Interviewer: The target is a bacterial 3-dehydroquinate dehydratase: MKLILLIHGANLNMLGKRDQSHYGTLTLKELEAHVANVGKTHGFKVKAFQSNFEGGIIDFLQKNASKASGIIINPGAYTHYSYAIHDALLDTGLPAIEVHLSNVTEREDWRAKSVIAPACVAVFAGEKEKSYEKAVNELAKLSSPSTKHETLNPKQNPNQKS

The starting design is a minibinder of 69 residues: DLEEFIRAYRALRPDNQDRFNRIMARPVAIYEKNWGPGATPEERRQFYRDLAGFGKRVMRRALAREAAQ

Predicted complex (target, then binder):
Amino acid sequence: MKLILLIHGANLNMLGKRDQSHYGTLTLKELEAHVANVGKTHGFKVKAFQSNFEGGIIDFLQKNASKASGIIINPGAYTHYSYAIHDALLDTGLPAIEVHLSNVTEREDWRAKSVIAPACVAVFAGEKEKSYEKAVNELAKLSSPSTKHETLNPKQNPNQKS
Amino acid sequence: DLEEFIRAYRALRPDNQDRFNRIMARPVAIYEKNWGPGATPEERRQFYRDLAGFGKRVMRRALAREAAQ
């Protein structure tokens, strides 16, 4: 069974106790159980980790990346300024998907920007737990044999000349 | 080394080439967009190293997947 790392950043341990209009009513454990159930239908096992500490997230990635096939990460506020998490995601060489429970572009102007997104193959936000379902589905598509999905030629990579 | 990277890519089976391309598509597009007129030469070099490093790590996983098949 392929392994997905599910990472929750700052303050997400408080899910179910705050601003229900943006976060829904689920606790973090209920959200994790939901993601695990969706993952199971695609042959994924999910290993979840929450940390308020930037270095804790980085250590978890480094410790577990060799066993994993993909990453789903909600970095919390680290979304907007943690280049260290950005670098840690790139260092894994895994497809990473950024998720948010709320639509971050509707809240504050500074919350609209993500320094994490460039390290990710997709971003899903604004649909609460459904954003996480989309992330699992996207990782499942990347694990499938090649189909008529969108493909980029490596020659379009600025580091490739052939 | 770029030539080694290209040789490795071309040696992958089509399925593994397509998976590599799908994983790299958004990071490449975002880095190309973010290297617009406002980026300093230093910022561009760092983004280039990041993208190249990520591409090498994705390729290493693709080669391992190929060998396991």

Where do the two meet?

Designer: The binder's second helix lies along target Pro118, Val121 and the stretch from Lys141 to Ser146. Its third helix covers target Leu90 through Leu94, where a helix gives way to a loop. All structures and binding changes here are computed by a model, and none is measured.

Interviewer: The first trial is p.Arg26Ala. What does that mutation do?

Designer: Arg26, on the binder's second helix, rests against target Val121. Replacing it brings a large predicted gain, making this the best design so far. Alanine still touches Val121, but the binder shifts: its Ile30 moves from target Pro118 to Ala117, and its Asn34 and Trp35 reach target Arg111 and Ser114. A small side chain probably lets the helix settle against this nonpolar spot.

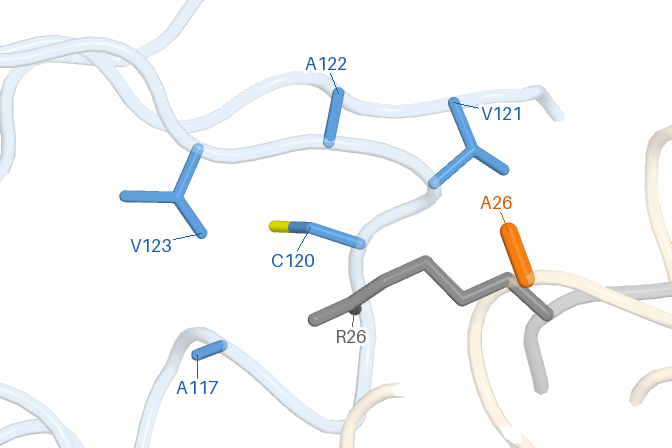
The p.Arg26Ala site with target Ala117, Cys120 and Val121, showing the old side chain in gray, the new in orange and target residues in blue. Only one of the repeated predictions is pictured each time, with dashes for its possible hydrogen bonds; the text goes by what most predictions agree on, which may be fewer bonds.

Interviewer: With Ala26 carried forward, what about p.Arg22Met?

Designer: Binder Arg22, a turn earlier, hydrogen-bonds to the backbone of target Lys141 and leans on Leu142. Methionine is strongly disfavored by the calculation, and the binder can no longer be placed reliably. Methionine is long but cannot donate that hydrogen bond, which may be the trouble.

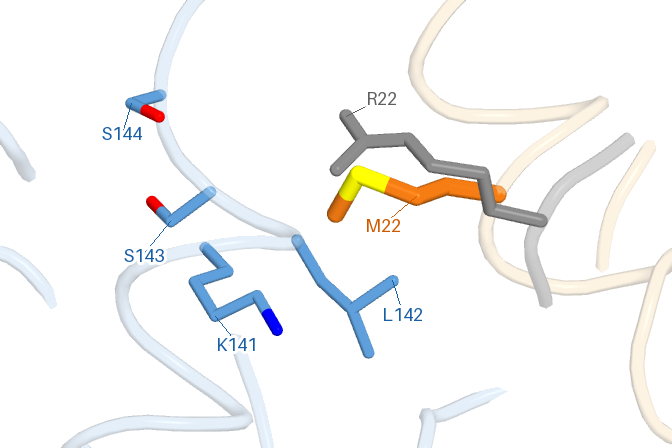
The p.Arg22Met variant laid onto the earlier pose, beside target Lys141 and Leu142.

Interviewer: How does p.Arg22Phe + p.Phe54Glu + p.Arg61Phe fare?

Designer: Besides Arg22, this changes two residues on the binder's third helix. Phe54 covers target Leu90, Gly93 and Leu94, while Arg61 bonds to the backbone of target Ala65 and Thr92. The result is a large predicted loss, with no dependable bound arrangement. Lost hydrogen bonds and a charge on a nonpolar patch could both contribute, but their effects cannot be separated.

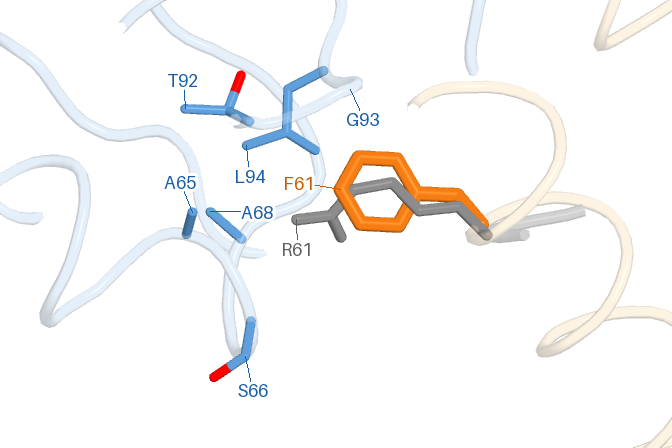
The p.Arg61Phe site laid onto the earlier pose, with target Ala65, Thr92, Gly93 and Leu94.

Interviewer: And p.Asp18Leu + p.Asn34Val + p.Phe47Leu?

Designer: On the binder's second helix, Asp18 grazes target Ser146 and Asn34 hydrogen-bonds to target Arg111. On its third, Phe47 brushes target Pro118. Together the mutations are predicted to weaken binding greatly. In a shifted pose, Leu18 meets target Glu150, Val34 skims target Ser114 and Ala117, and Leu47 has no lasting partner. Binder Trp35 also stops packing against Ser114. A looser hold around position 34 is one possible cause.

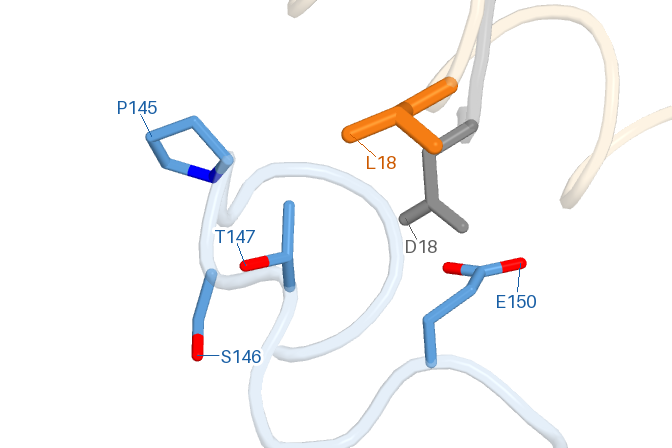
The p.Asp18Leu site with target Pro145, Ser146 and Glu150.

Interviewer: What happens with p.Phe54Trp alone?

Designer: This enlarges the binder's ring over target Leu90, Gly93 and Leu94. The calculation disfavors it heavily and yields no trustworthy pose. I infer that the patch accommodates phenylalanine but has little room for a double ring.

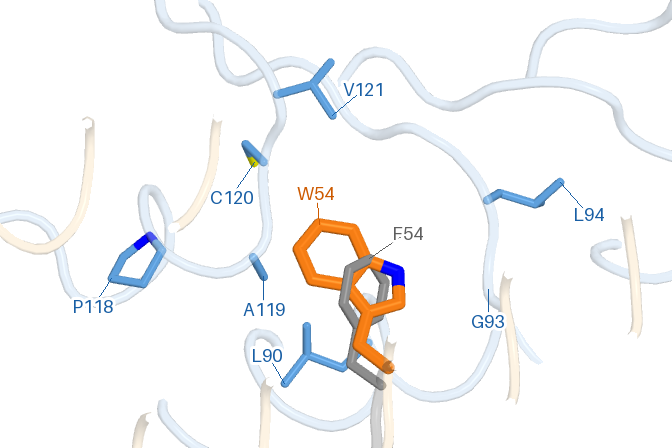
The p.Phe54Trp site with target Leu90, Gly93 and Leu94.

Interviewer: What does p.Ile30Asn do?

Designer: Ile30, on the binder's second helix, sits against target Ala117 and Val121. Predicted binding is about the same, so isoleucine stays. Asparagine keeps the Val121 contact and bonds to the backbone of target Cys120. As the pose shifts, binder Arg22 gains backbone bonds, while binder Arg19, Ile23 and Asn34 give up contacts. The gains and losses may simply cancel.

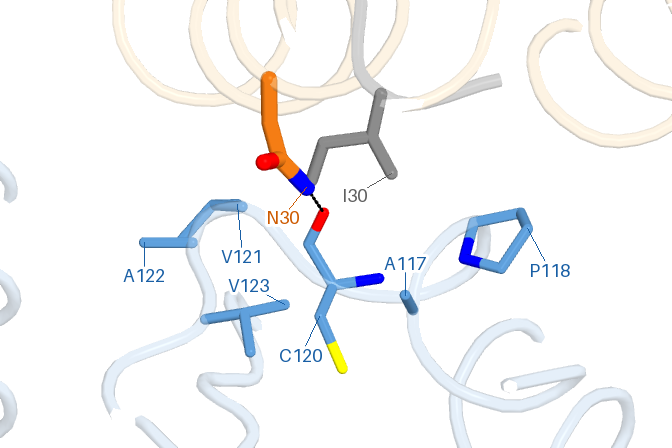
The p.Ile30Asn site with target Ala117, Cys120 and Val121.

Interviewer: What about p.Ile30Val + p.Asp50Leu + p.Val58Glu?

Designer: Along with Ile30, this alters the binder's third helix, where Asp50 touches target Leu90 near the like-charged Asp87, and Val58 lies on target Gly93. A large predicted loss follows, and the binder's placement becomes uncertain. Glutamate may sit poorly against the loop backbone, though this trial cannot single it out.

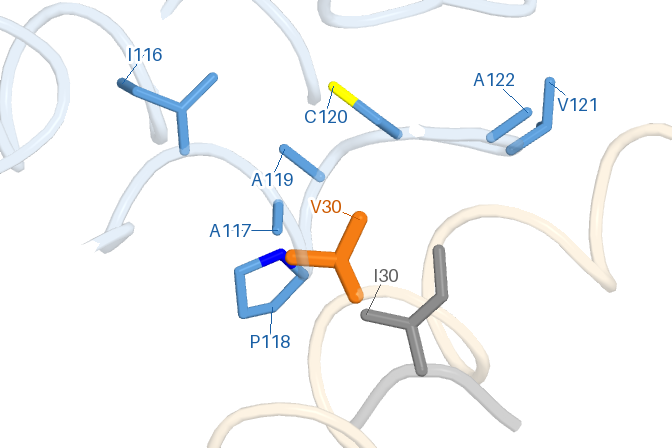
The p.Ile30Val site laid onto the earlier pose, with target Ala117 and Val121.

Interviewer: How is p.Asp15Glu judged?

Designer: Asp15, early in the binder's second helix, contacts target Pro145. The calculation is indifferent, and the mutation is not kept. Glutamate only grazes target Ser146. Keeping the same charge at the rim of the interface probably disturbs little.

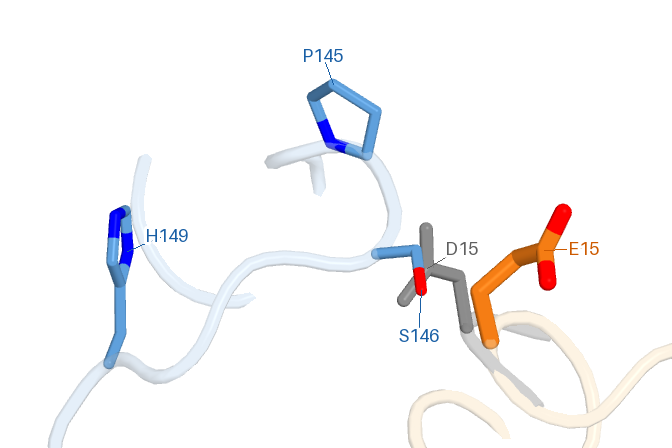
The p.Asp15Glu site with target Pro145, Ser146 and His149.

Interviewer: And p.Arg19His, a turn further along?

Designer: Binder Arg19 hydrogen-bonds to the backbone of target Leu142 and Ser143, despite the positive charge of target Lys2 nearby. Histidine is predicted to weaken binding sharply, and no convincing pose emerges. Those backbone groups lie at the end of a helix, where carbonyl oxygens are often exposed, and histidine may be too short to reach them.

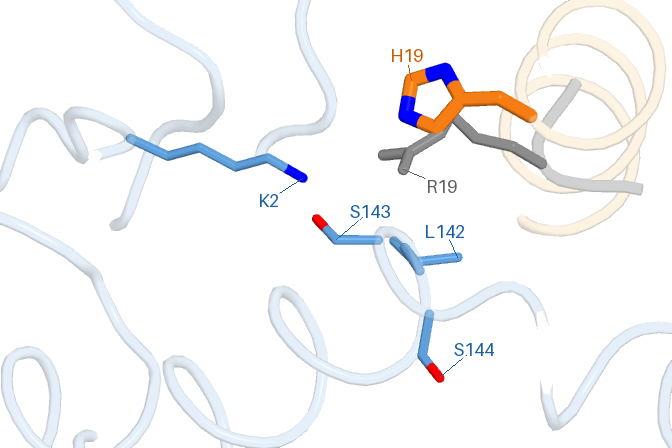
The p.Arg19His site with target Lys2, Leu142 and Ser143.

Interviewer: What comes of p.Arg22Asp?

Designer: It replaces the binder arginine that holds target Lys141 and Leu142. The predicted loss is large, without a settled binding position. Aspartate is short and negative, a poor match for carbonyl oxygens. Like methionine and phenylalanine, it lacks a side-chain hydrogen-bond donor, which suggests a shared cause.

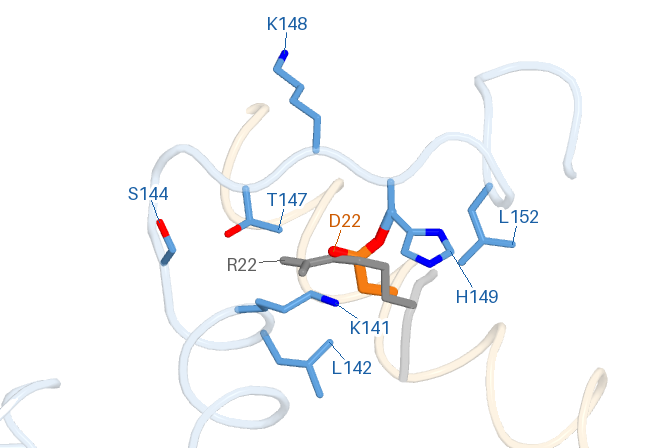
The p.Arg22Asp site with target Lys141, Leu142 and Ser144.

Interviewer: What does p.Asn34Gln change?

Designer: Binder Asn34 lies against target Arg111 and hydrogen-bonds to it. Glutamine is favored by the calculation and joins Ala26 in the best design so far. It makes only glancing contact with target Lys113, Ser114 and Ala117, but the pose moves. Binder Tyr31 now meets target Pro118, binder Trp35 meets target Lys113, and binder Arg19 is no longer close to target Lys2. The benefit seems to come from this repositioning.

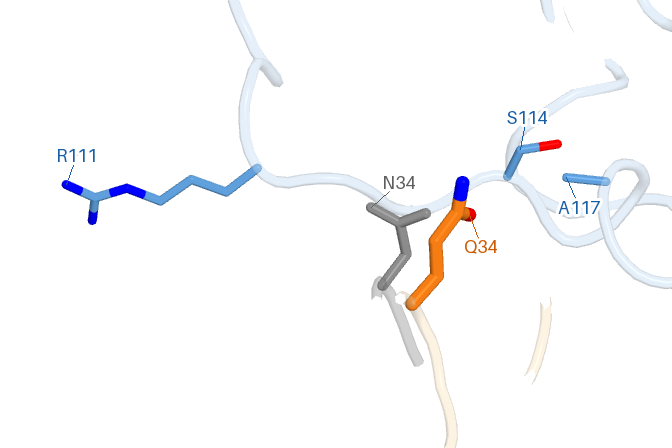
The p.Asn34Gln site with target Arg111, Ser114 and Ala117.

Interviewer: On that background, what about p.Pro27Ala + p.Ile30Asn + p.Tyr31Phe?

Designer: All are on the binder's second helix. Pro27 skims target Pro118, Cys120 and Val121, Ile30 contacts target Ala117 and Val121, and Tyr31 rests on target Pro118. The combination is predicted to strengthen binding, so all three are carried forward. Asn30 bonds to the backbone of target Ala117 and Cys120, Phe31 keeps the proline contact, and Ala27 touches only lightly. Binder Gln34 settles onto target Ala117 and Val123, though some contacts elsewhere lapse. Removing proline may steady the helix and help position the asparagine, which alone made no difference in the earlier background. No single mutation can take the credit.

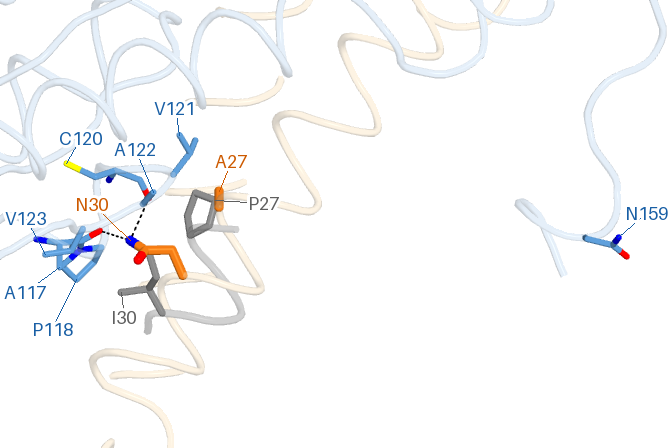
The p.Pro27Ala + p.Ile30Asn sites with target Ala117, Pro118, Cys120 and Val121.

Interviewer: How does p.Ala27Met compare with that design?

Designer: Binder Ala27 just reaches target Cys120 and Val121. Methionine leaves predicted binding essentially level, so alanine remains. The longer chain packs against target Ala119, Cys120 and Val121, but the cost of ordering a flexible side chain may offset that contact.

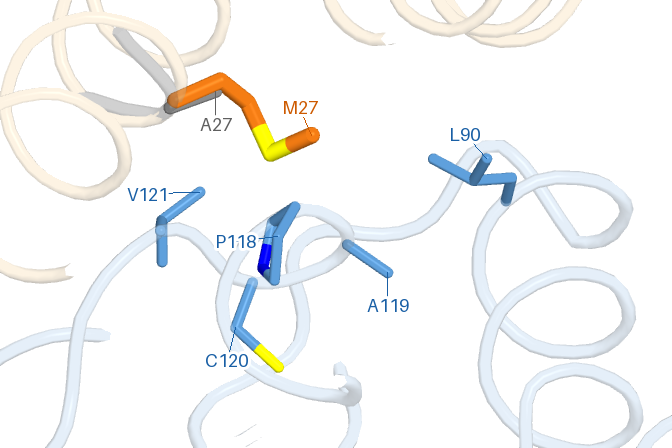
The p.Ala27Met site with target Ala119, Cys120 and Val121.

Interviewer: And p.Arg61Leu?

Designer: Binder Arg61 now bonds to the backbone of target Ala65, Ala68 and Thr92, and lies across Gly93 and Leu94. There is no appreciable predicted change, and arginine is retained. Leucine keeps the Leu94 contact, while binder Arg65 picks up backbone bonds to target Ser66 and Ala68, perhaps compensating. Binder Arg22 also loses its bond to target Lys141, so that particular bond cannot fully explain the sensitivity of position 22.

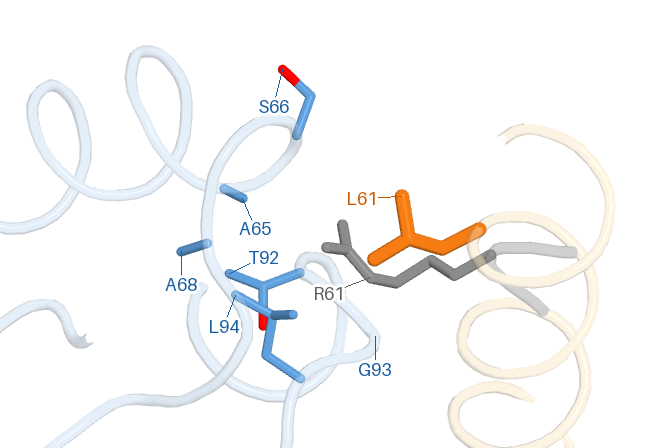
The p.Arg61Leu site with target Ala65, Ala68, Thr92 and Leu94.

Interviewer: What is the result of p.Arg19Val + p.Asn30Tyr + p.Gln34Val?

Designer: Binder Arg19 bonds to the target backbone at Ser143, and Asn30 does so at Ala117 and Cys120. Binder Gln34 contacts target Ala117 and Val123. The set is strongly disfavored by the calculation. Val19 hardly reaches the target, Tyr30 spreads over target Ala117 and Cys120 through Val123, and Val34 meets target Arg111. Binder Phe31 leaves target Pro118, and binder Trp35 loses its bond to the target backbone at Ser114. The new packing probably cannot replace the lost hydrogen bonds.

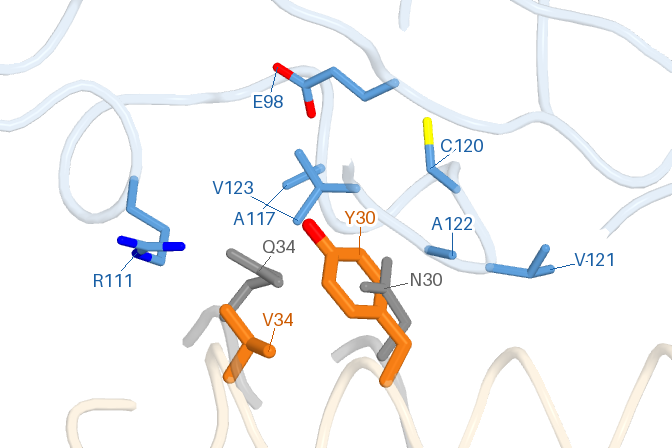
The p.Asn30Tyr + p.Gln34Val sites with target Arg111, Ala117, Cys120 and Val123.

Interviewer: What about p.Val58Asn?

Designer: Binder Val58 sits on target Gly93. Predicted binding hardly moves, and valine stays. Asparagine hydrogen-bonds to that glycine's backbone, apparently a fair exchange for valine's packing.

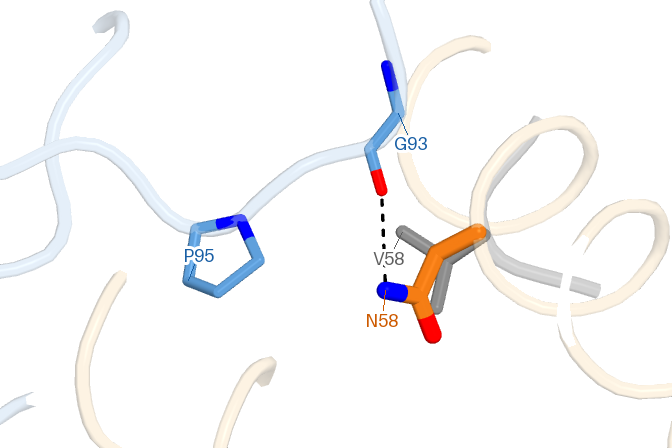
The p.Val58Asn site with target Gly93 and Pro95.

Interviewer: How does p.Asn30Phe turn out?

Designer: Binder Asn30 has its backbone partners at target Ala117 and Cys120, and also touches Val121 and Ala122. Phenylalanine gives a predicted loss. The ring covers these residues and target Val123 without the hydrogen bonds, and binder Phe31 and Gln34 lose their packing, although Trp35 gains a contact with target Ala117. Since the smaller isoleucine was tolerated earlier, crowding probably matters alongside the missing bonds.

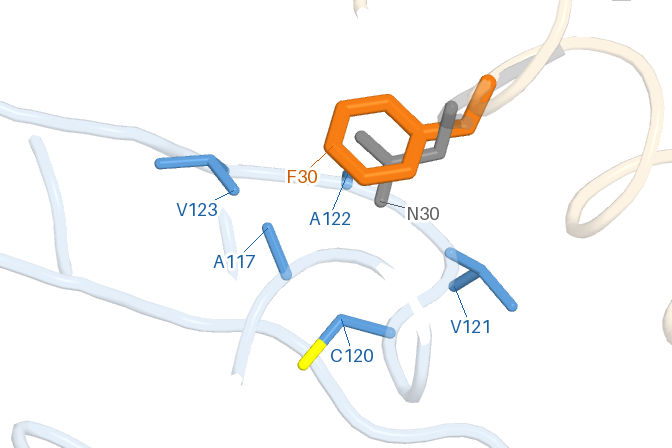
The p.Asn30Phe site with target Ala117 and Cys120 through Val123.

Interviewer: And p.Glu43Gln?

Designer: Glu43, on the binder's third helix, forms a salt bridge with target Lys113. The mutation is neutral in the calculation and is not kept. Glutamine has no persistent target contact, suggesting that the bridge contributes little, as is common for charge pairs exposed to water.

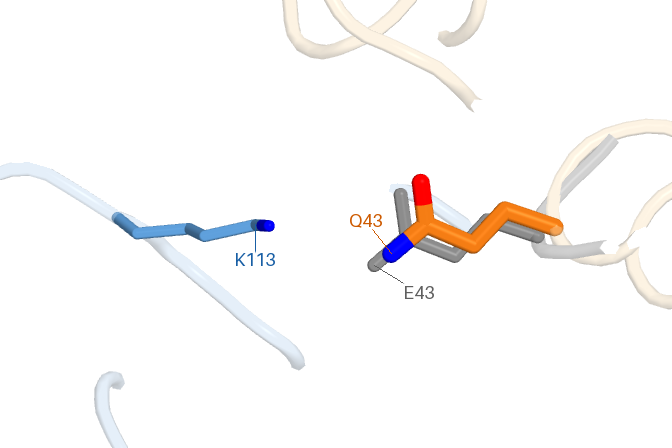
The p.Glu43Gln site with target Lys113.

Interviewer: Which design is best overall?

Designer: It carries p.Arg26Ala + p.Pro27Ala + p.Ile30Asn + p.Tyr31Phe + p.Asn34Gln, with a large predicted gain over the start and a confidently modelled interface. Its sequence is: DLEEFIRAYRALRPDNQDRFNRIMAAAVANFEKQWGPGATPEERRQFYRDLAGFGKRVMRRALAREAAQ

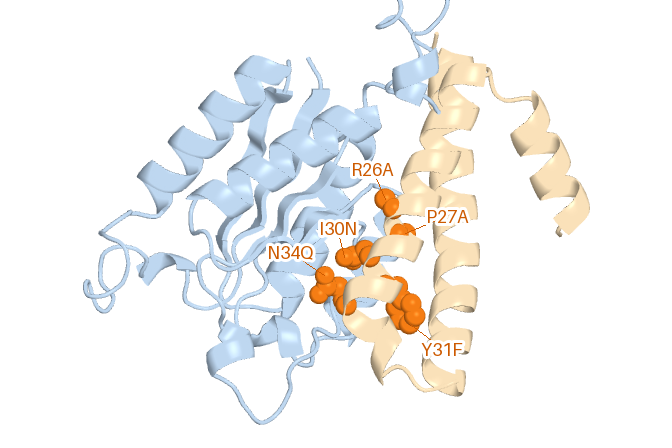
The whole final complex, with the target in pale blue, the binder in pale orange and side chains that differ from the start as orange spheres.

Interviewer: What does this target want from a binder?

Designer: The predictions favor arginines at binder positions 19 and 22, reaching the backbone at target Lys141 through Ser143, and phenylalanine at 54 over target Leu90, Gly93 and Leu94. Between those anchors, they favor a small alanine at 26 against target Val121 and glutamine at 34 near target Ala117. Binder Ala27, Asn30 and Phe31 are favored as a group, pairing backbone hydrogen bonds with a ring on target Pro118.

Binder positions 15, 27, 43, 58 and 61 each tolerate the single substitution tried there. The predictions argue against replacing the arginines at 19 and 22, enlarging the ring at 54, or placing arginine at 26 or an aromatic side chain at 30.